Q: This site on a bacterial polymerase nucleotidyl transferase domain-containing protein mixes greasy side chains with acids and lysines. How can a nanobody cover the former while accommodating the charges?

Target: MSKKEIEKILRRNKAILKKYKVSKVGIFGSFATGKTKKKSDVDLLVEFEDVIDLFDFVHLTDEIQKVLKVKVDLSTPDAIKPYIKPMILREVEWIEGL

Starting nanobody: DVQLVESGGGLVQAGGSLRLSCAASGFTFSESYMYWGRQAPGKGREWVSGINSNGRKAAYASSVKGRFTISRDNAKNTLYLQMNNLKPEDTALYYCVKLEYSLDPDDEDPGTYIYWGQGTQVTVSS

Co-folded model of the target and the binder:
Amino acid sequence: MSKKEIEKILRRNKAILKKYKVSKVGIFGSFATGKTKKKSDVDLLVEFEDVIDLFDFVHLTDEIQKVLKVKVDLSTPDAIKPYIKPMILREVEWIEGL
Amino acid sequence: DVQLVESGGGLVQAGGSLRLSCAASGFTFSESYMYWGRQAPGKGREWVSGINSNGRKAAYASSVKGRFTISRDNAKNTLYLQMNNLKPEDTALYYCVKLEYSLDPDDEDPGTYIYWGQGTQVTVSS
């Protein structure tokens, strides 16, 4: 699955993002792990308009997985450890118009 | 390692107040969002409240809004929950909670994990 395909599916499903008050969505890889094997999971970084319910975070992950039909690793900037956060933020590709 | 240690629970009469504390270590507390969760006897865990890193934004479950106040002291690495007008329905084990994106070794995928403390018991008698 390509980044363009992921972007297209998320644009079709904006209602999910609006339901959970997501303000930004970006795609990033597992660059900090040093893994040599290709991952099948989709790594998404989300920002919210407000402080979110933790169970809504899990439900959002599940809803995105249903529309992408692949495993999704969802994260937020505040959950990322400070020492790797600059590297992740530098690599993330934010999806415009969402 | 992330450590979250809750305290301040106890037995209180309906209408009373308690203040819970959570001592945090093993991460940069001042850059992390923090949360309170709870689990009543025989029920699943539920979200109670959350607060952003600088403490200026907070959110509450509808069942506690107006009665509970989340706060933090970043100088002391401590999270608080002020609970007022307590009801028997608030009886639960209360947990300090954080999200963390983890980069795992070869045997585990990277992902976002939810860390829960050991909990502090709050019992509200009618």

A: Each trial makes substitutions in the template, the best binder so far. Structures and binding effects alike come from computation, not measurement. Numbering is sequential along each chain, not an antibody scheme.

Q: In CDR1, Glu31 grazes target Asp78 and Pro82; in CDR3, Leu99 rests against target Leu54. Does p.Glu31Ser with p.Leu99Tyr gain or lose predicted affinity?

A: It loses predicted affinity. No reliable pose emerges. Tyrosine may be too bulky, but either substitution could be responsible.

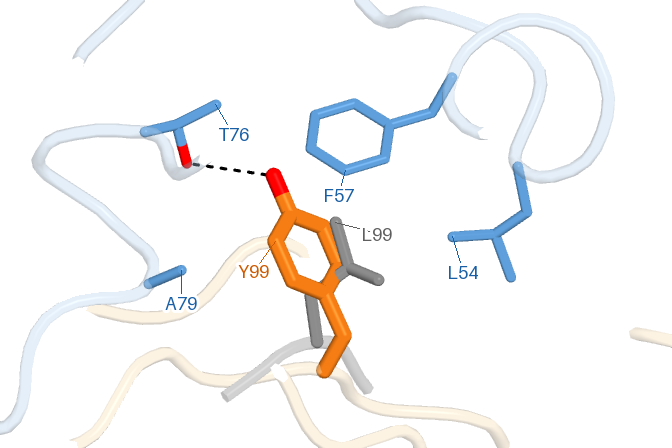
p.Leu99Tyr near target Leu54 and Phe57, with the old side chain gray, the new orange and target residues blue. These views use one predicted model apiece and draw its polar contacts as dashes; the discussion ignores those that don't recur across predictions.

Q: CDR3's Tyr101 nestles among target Phe28, Ser75, Ile80, Ile84 and Ile88. Does p.Tyr101Phe hurt modelled binding?

A: Yes, modelled binding suffers. The binder's placement becomes uncertain. Only a hydroxyl is removed, and the contacts don't explain its importance.

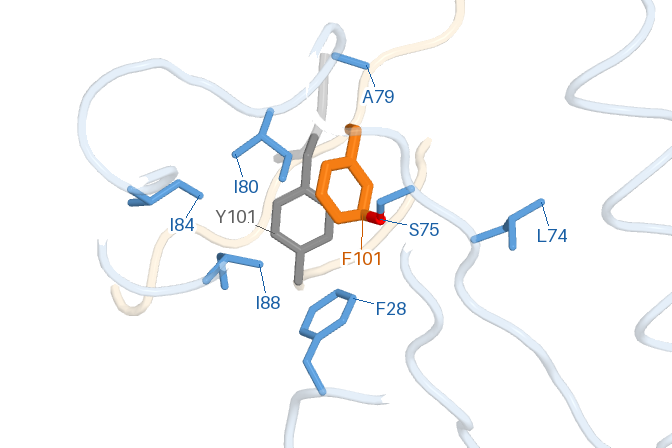
p.Tyr101Phe among target Phe28, Ile80, Ile84 and Ile88.

Q: CDR3's Thr112 touches target Phe57 and hydrogen-bonds to target Ser75 and the Leu74 backbone. Following p.Thr112Ile, how does the binder compare with the template?

A: It is predicted to bind worse, with no dependable pose. Isoleucine lacks the hydroxyl that probably anchors this stretch.

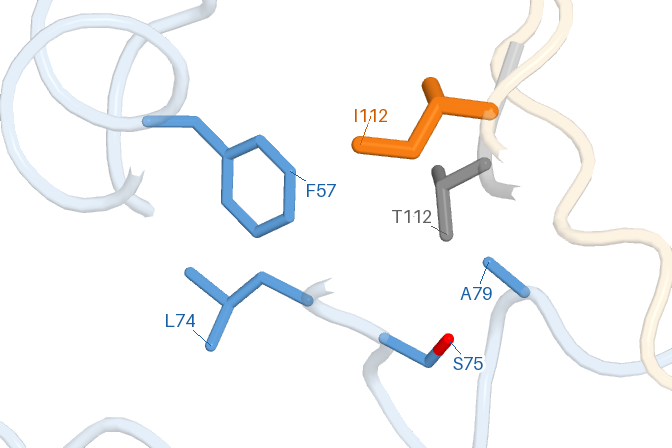
p.Thr112Ile beside target Phe57, Leu74 and Ser75.

Q: Suppose p.Thr112Ile comes with p.Leu99Gly, removing the side chain against target Leu54. Gain or loss?

A: A loss of computed affinity, and the pose is unresolved. Making room at position 99 apparently cannot compensate for the missing hydroxyl.

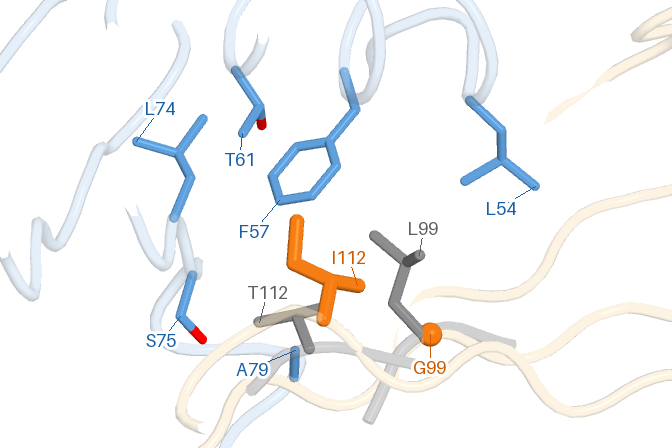
p.Thr112Ile and p.Leu99Gly, overlaid on the earlier design's pose, near target Leu54, Phe57 and Ser75.

Q: CDR3's Glu100 lies along target Lys81 and forms a salt bridge with it. Does p.Glu100Gly hurt?

A: Yes, binding is expected to suffer. No clear pose remains, plausibly because glycine supplies neither packing nor charge and loosens the loop.

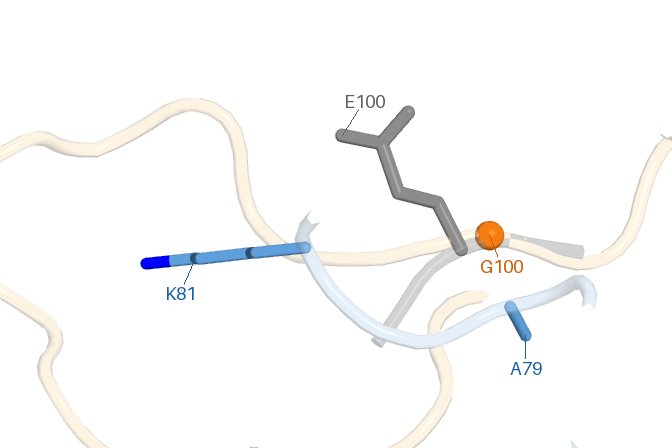
p.Glu100Gly beside target Ala79 and Lys81.

Q: In CDR3, Glu108 has no steady partner, while Asp109 sits near target Asp41. How does p.Glu108Pro with p.Asp109Asn compare?

A: It is predicted to bind better and becomes the template. Neither new residue holds a lasting target contact. Asparagine may relieve repulsion between acids, and proline may stiffen the loop, but their contributions cannot be separated.

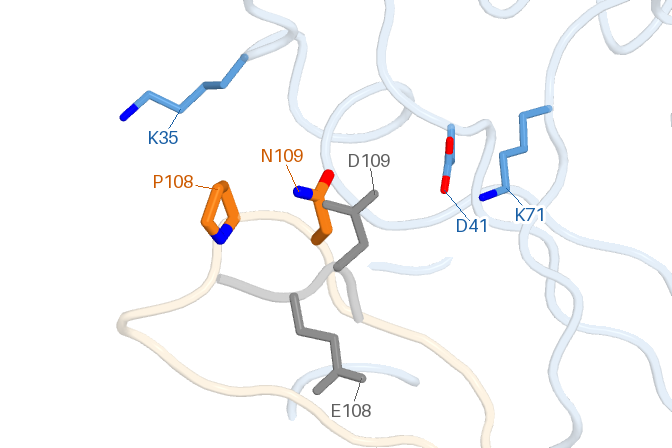
p.Asp109Asn and p.Glu108Pro with target Lys35, Asp41 and Lys71.

Q: Tyr101 still meets target Phe28, Ser75, Ile80 and Ile88. Does p.Tyr101Phe gain or lose on this template?

A: It loses predicted affinity again, without a trustworthy pose. The hydroxyl seems to matter in both backgrounds.

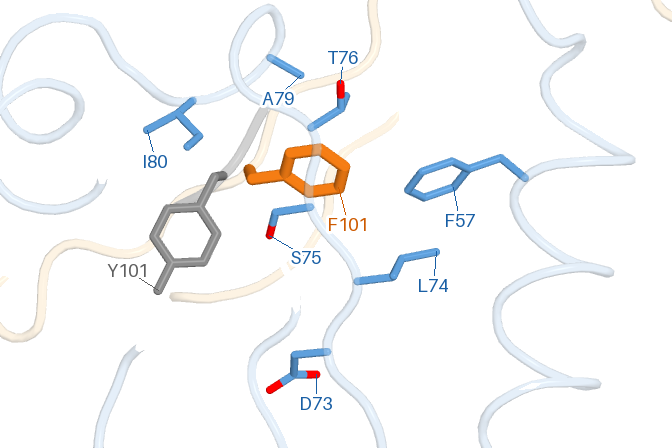
p.Tyr101Phe near target Phe57, Ser75 and Ile80.

Q: Before I order p.Leu99Asp, at the contact with target Leu54, does it hurt?

A: Yes, predicted binding suffers badly. The complex has no settled arrangement, probably because burying a carboxylate against a greasy patch means stripping away its water.

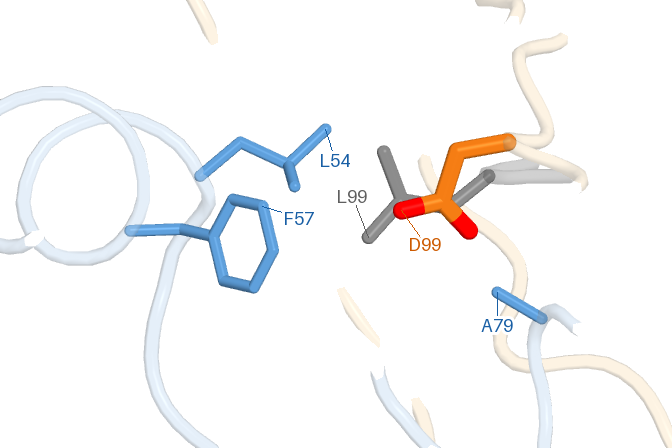
p.Leu99Asp near target Leu54, Phe57 and Ala79.

Q: Following p.Glu100Ile, which replaces the salt-bridge partner of target Lys81, how does the binder compare?

A: It binds far better in the model and becomes the template. Ile100 still leans on that lysine, presumably along its hydrocarbon stem. Binder Glu31 gains a salt bridge with target Lys85, and binder Tyr33 and Lys98 gain hydrogen bonds with target Asp78, although Leu99 leaves target Leu54. The branched side chain may reseat the loop.

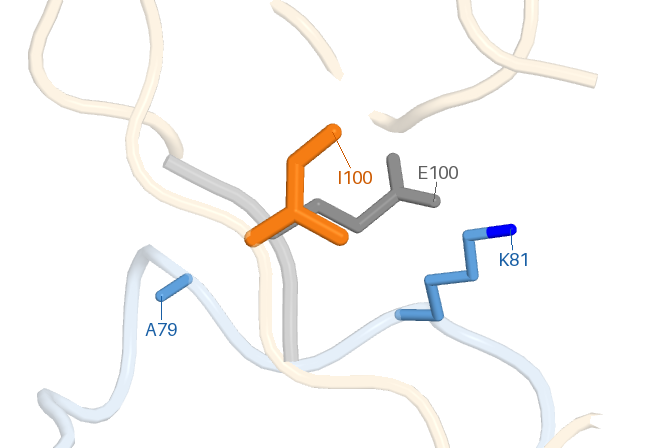
p.Glu100Ile beside target Ala79 and Lys81.

Q: CDR2's Asn52 brushes target Val51, and Ile100 now covers target Lys81. Does p.Asn52Ser with p.Ile100Gly gain or lose?

A: It loses a great deal of predicted affinity and cannot be placed reliably. Lost isoleucine packing is the likelier cause, though serine may contribute.

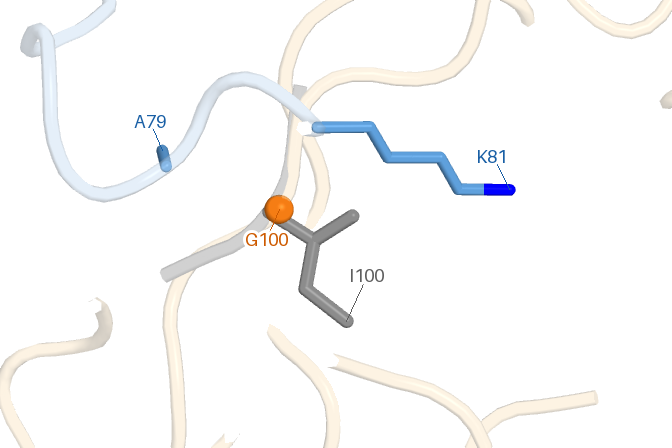
p.Ile100Gly beside target Ala79 and Lys81.

Q: CDR2's Ala59 touches target Val51. Is there harm in p.Ala59Val together with p.Ile100Met, opposite target Lys81?

A: Yes, computed binding suffers. Both contacts persist, and binder Tyr35 even adds contacts with target Val51 and the Ile52 backbone, so the contacts leave this result unexplained.

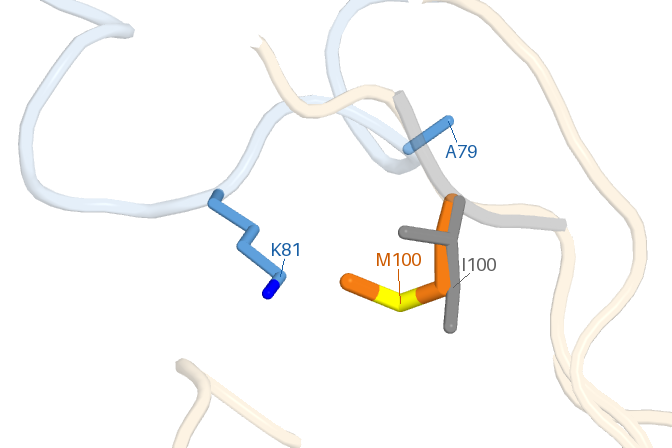
p.Ile100Met beside target Ala79 and Lys81.

Q: Glu31 pairs with target Lys85. How does p.Glu31Arg compare with the template?

A: It is predicted to bind worse. Arg31 merely skims target Asp78. The salt bridge is gone, and a positive charge is probably unwelcome near the lysine.

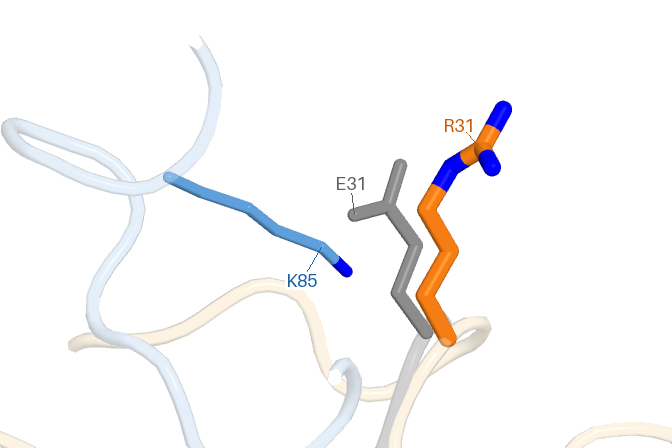
p.Glu31Arg near target Lys85.

Q: Asn52 only grazes target Val51, as CDR3's Gly111 does target Asp73. Gain or loss for p.Asn52Leu with p.Gly111Lys?

A: A loss of modelled affinity. Both new side chains pack against those neighbours, and Lys111 forms a salt bridge with target Asp43. However, binder Tyr33 leaves target Val51, and binder Lys57 and Leu103 lose hydrogen bonds to target Glu49 and Tyr83, respectively. Those losses may outweigh the local gains.

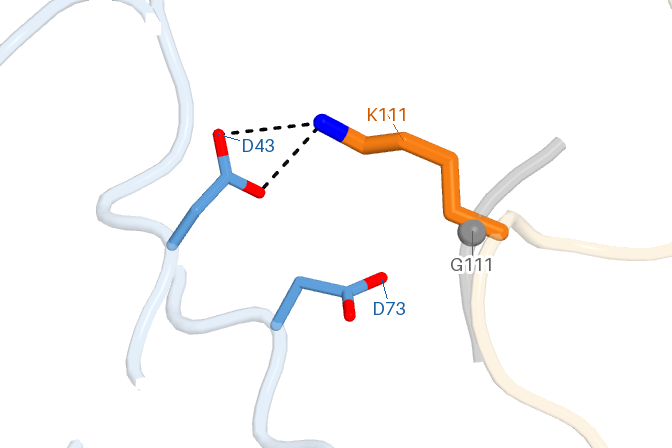
p.Gly111Lys near target Asp43 and Asp73.

Q: CDR3's Lys98 hydrogen-bonds to the backbone of target Asp78. Would p.Lys98Pro hurt?

A: Yes, predicted binding suffers severely, leaving no credible pose. Proline cannot donate that bond and may distort the base of the loop.

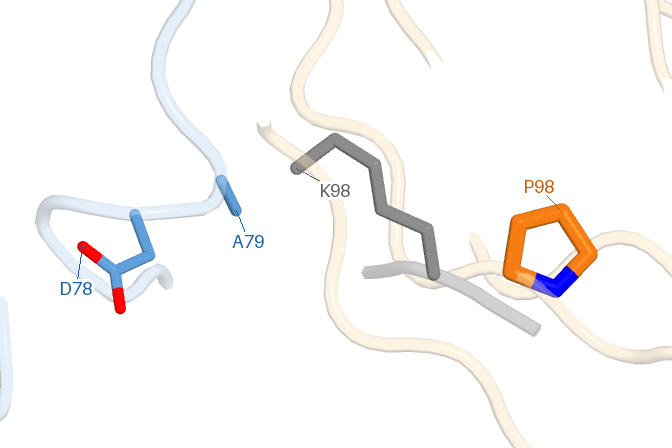
p.Lys98Pro near target Asp78 and Ala79.

Q: CDR2's Ala58 hardly reaches target Val51. Following p.Ala58Tyr, how does the binder compare?

A: It is expected to bind comparably, and the template stays. Tyr58 makes the same marginal contact, suggesting that its ring lies outside the interface.

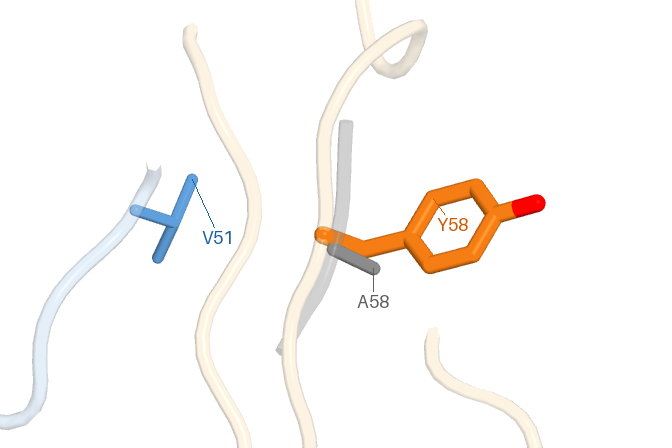
p.Ala58Tyr near target Val51.

Q: Tyr101 now contacts target Phe28, Ser75, Ala79, Ile80, Ile84 and Ile88, with backbone hydrogen bonds to target Ala79 and Lys81. Does p.Tyr101Leu gain or lose?

A: It loses computed affinity. Leu101 keeps the backbone bonds but misses target Ile84 and Ile88, and binder Leu103 loses its bond to target Tyr83. Leucine seems too short to fill the pocket.

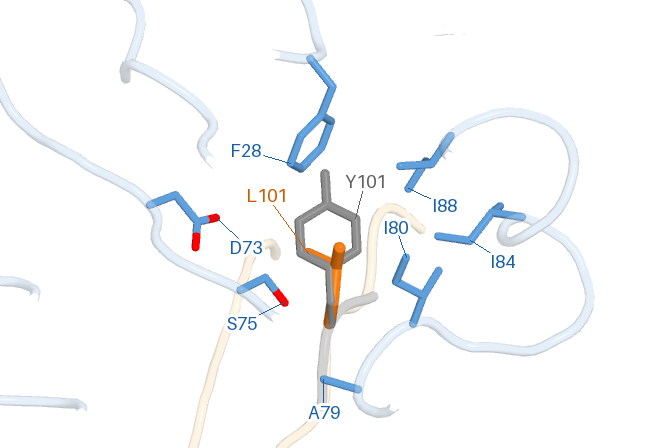
p.Tyr101Leu among target Phe28, Ile80, Ile84 and Ile88.

Q: Binder Ile51, in CDR2, lightly brushes the target's Val51. Does p.Ile51Val hurt?

A: No, it is predicted to be essentially neutral, and the template is kept. The contact stays faint, so the missing carbon probably matters little.

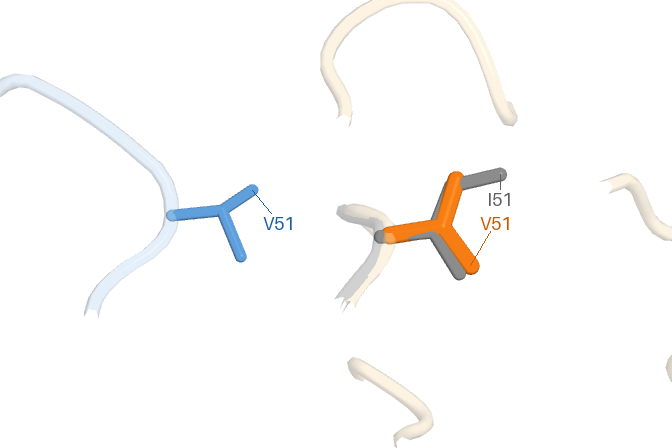
Binder p.Ile51Val near target Val51.

Q: Gly111 skims target Asp73, while Thr112 now hydrogen-bonds along target Asp73, Leu74 and Ser75. How does p.Gly111Ser with p.Thr112Val compare?

A: It binds far worse in the model, with no convincing pose. Valine has threonine's shape without its hydroxyl, which points to lost hydrogen bonds, though replacing glycine could also strain the loop.

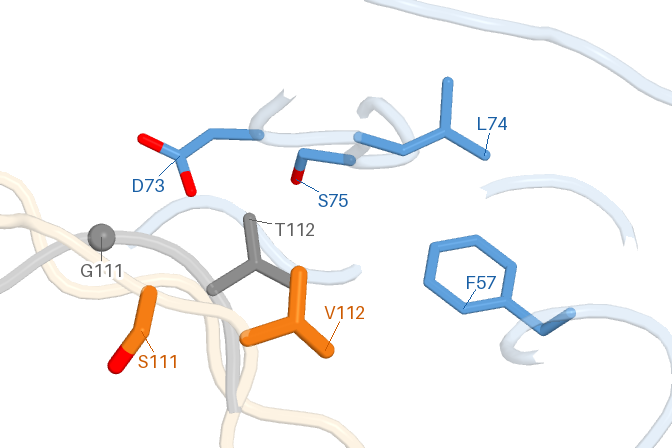
p.Thr112Val and p.Gly111Ser beside target Asp73, Leu74 and Ser75.

Q: CDR1's Tyr35 rests on target Leu54. Does p.Tyr35Thr, with p.Thr112Ser at that same target strand, gain or lose?

A: Predicted affinity falls sharply. Thr35 has no steady contact. Ser112 still bonds to target Asp73 and Leu74, but loses threonine's packing and its bond to target Ser75. At target Asp78, binder Lys98 gains a salt bridge while binder Tyr33 stops packing. Both smaller side chains may leave gaps.

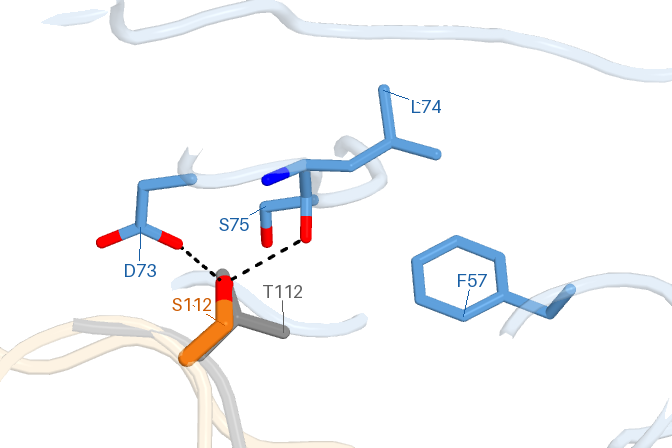
p.Thr112Ser beside target Asp73, Leu74 and Ser75.

Q: Which design is best overall?

A: The one carrying p.Glu100Ile, p.Glu108Pro and p.Asp109Asn. It is predicted to bind far better than the starting nanobody, with a confidently modelled interface.

Final nanobody: DVQLVESGGGLVQAGGSLRLSCAASGFTFSESYMYWGRQAPGKGREWVSGINSNGRKAAYASSVKGRFTISRDNAKNTLYLQMNNLKPEDTALYYCVKLIYSLDPDDPNPGTYIYWGQGTQVTVSS

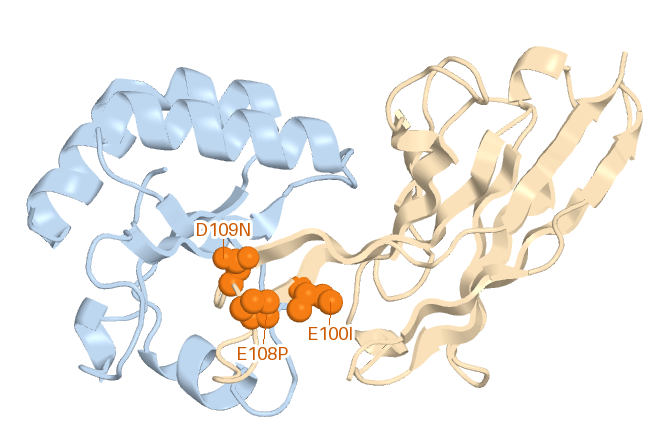
The final complex, with the target pale blue, the binder pale orange and the substituted side chains as orange spheres.

Q: What does this target want from a binder?

A: The predictions favor a CDR3 combining close packing with hydrogen bonds to the target's backbone. That means tyrosine at 101 in the pocket around target Phe28, Ile80, Ile84 and Ile88, and threonine at 112, offering both hydroxyl and methyl to the target strand from Asp73 to Ser75. They favor isoleucine at 100 against target Lys81, leucine at 99 by target Phe57 and Ala79, and Lys98 bonding to target Asp78.

Around that core, the preferred design keeps an acid at 31 facing target Lys85, Tyr33 against target Val51 and Asp78, and Tyr35 on target Leu54. It also has the uncharged Pro108 and Asn109 in place of two acids, one of which lies near target Asp41 in the starting design.

The predictions argue against an acid at 99, glycine at 100, proline at 98, arginine at 31, or dropping the hydroxyl at 101 or 112. Binder positions 51 and 58 tolerate the substitutions tried, and extra contacts alone do not guarantee better predicted binding.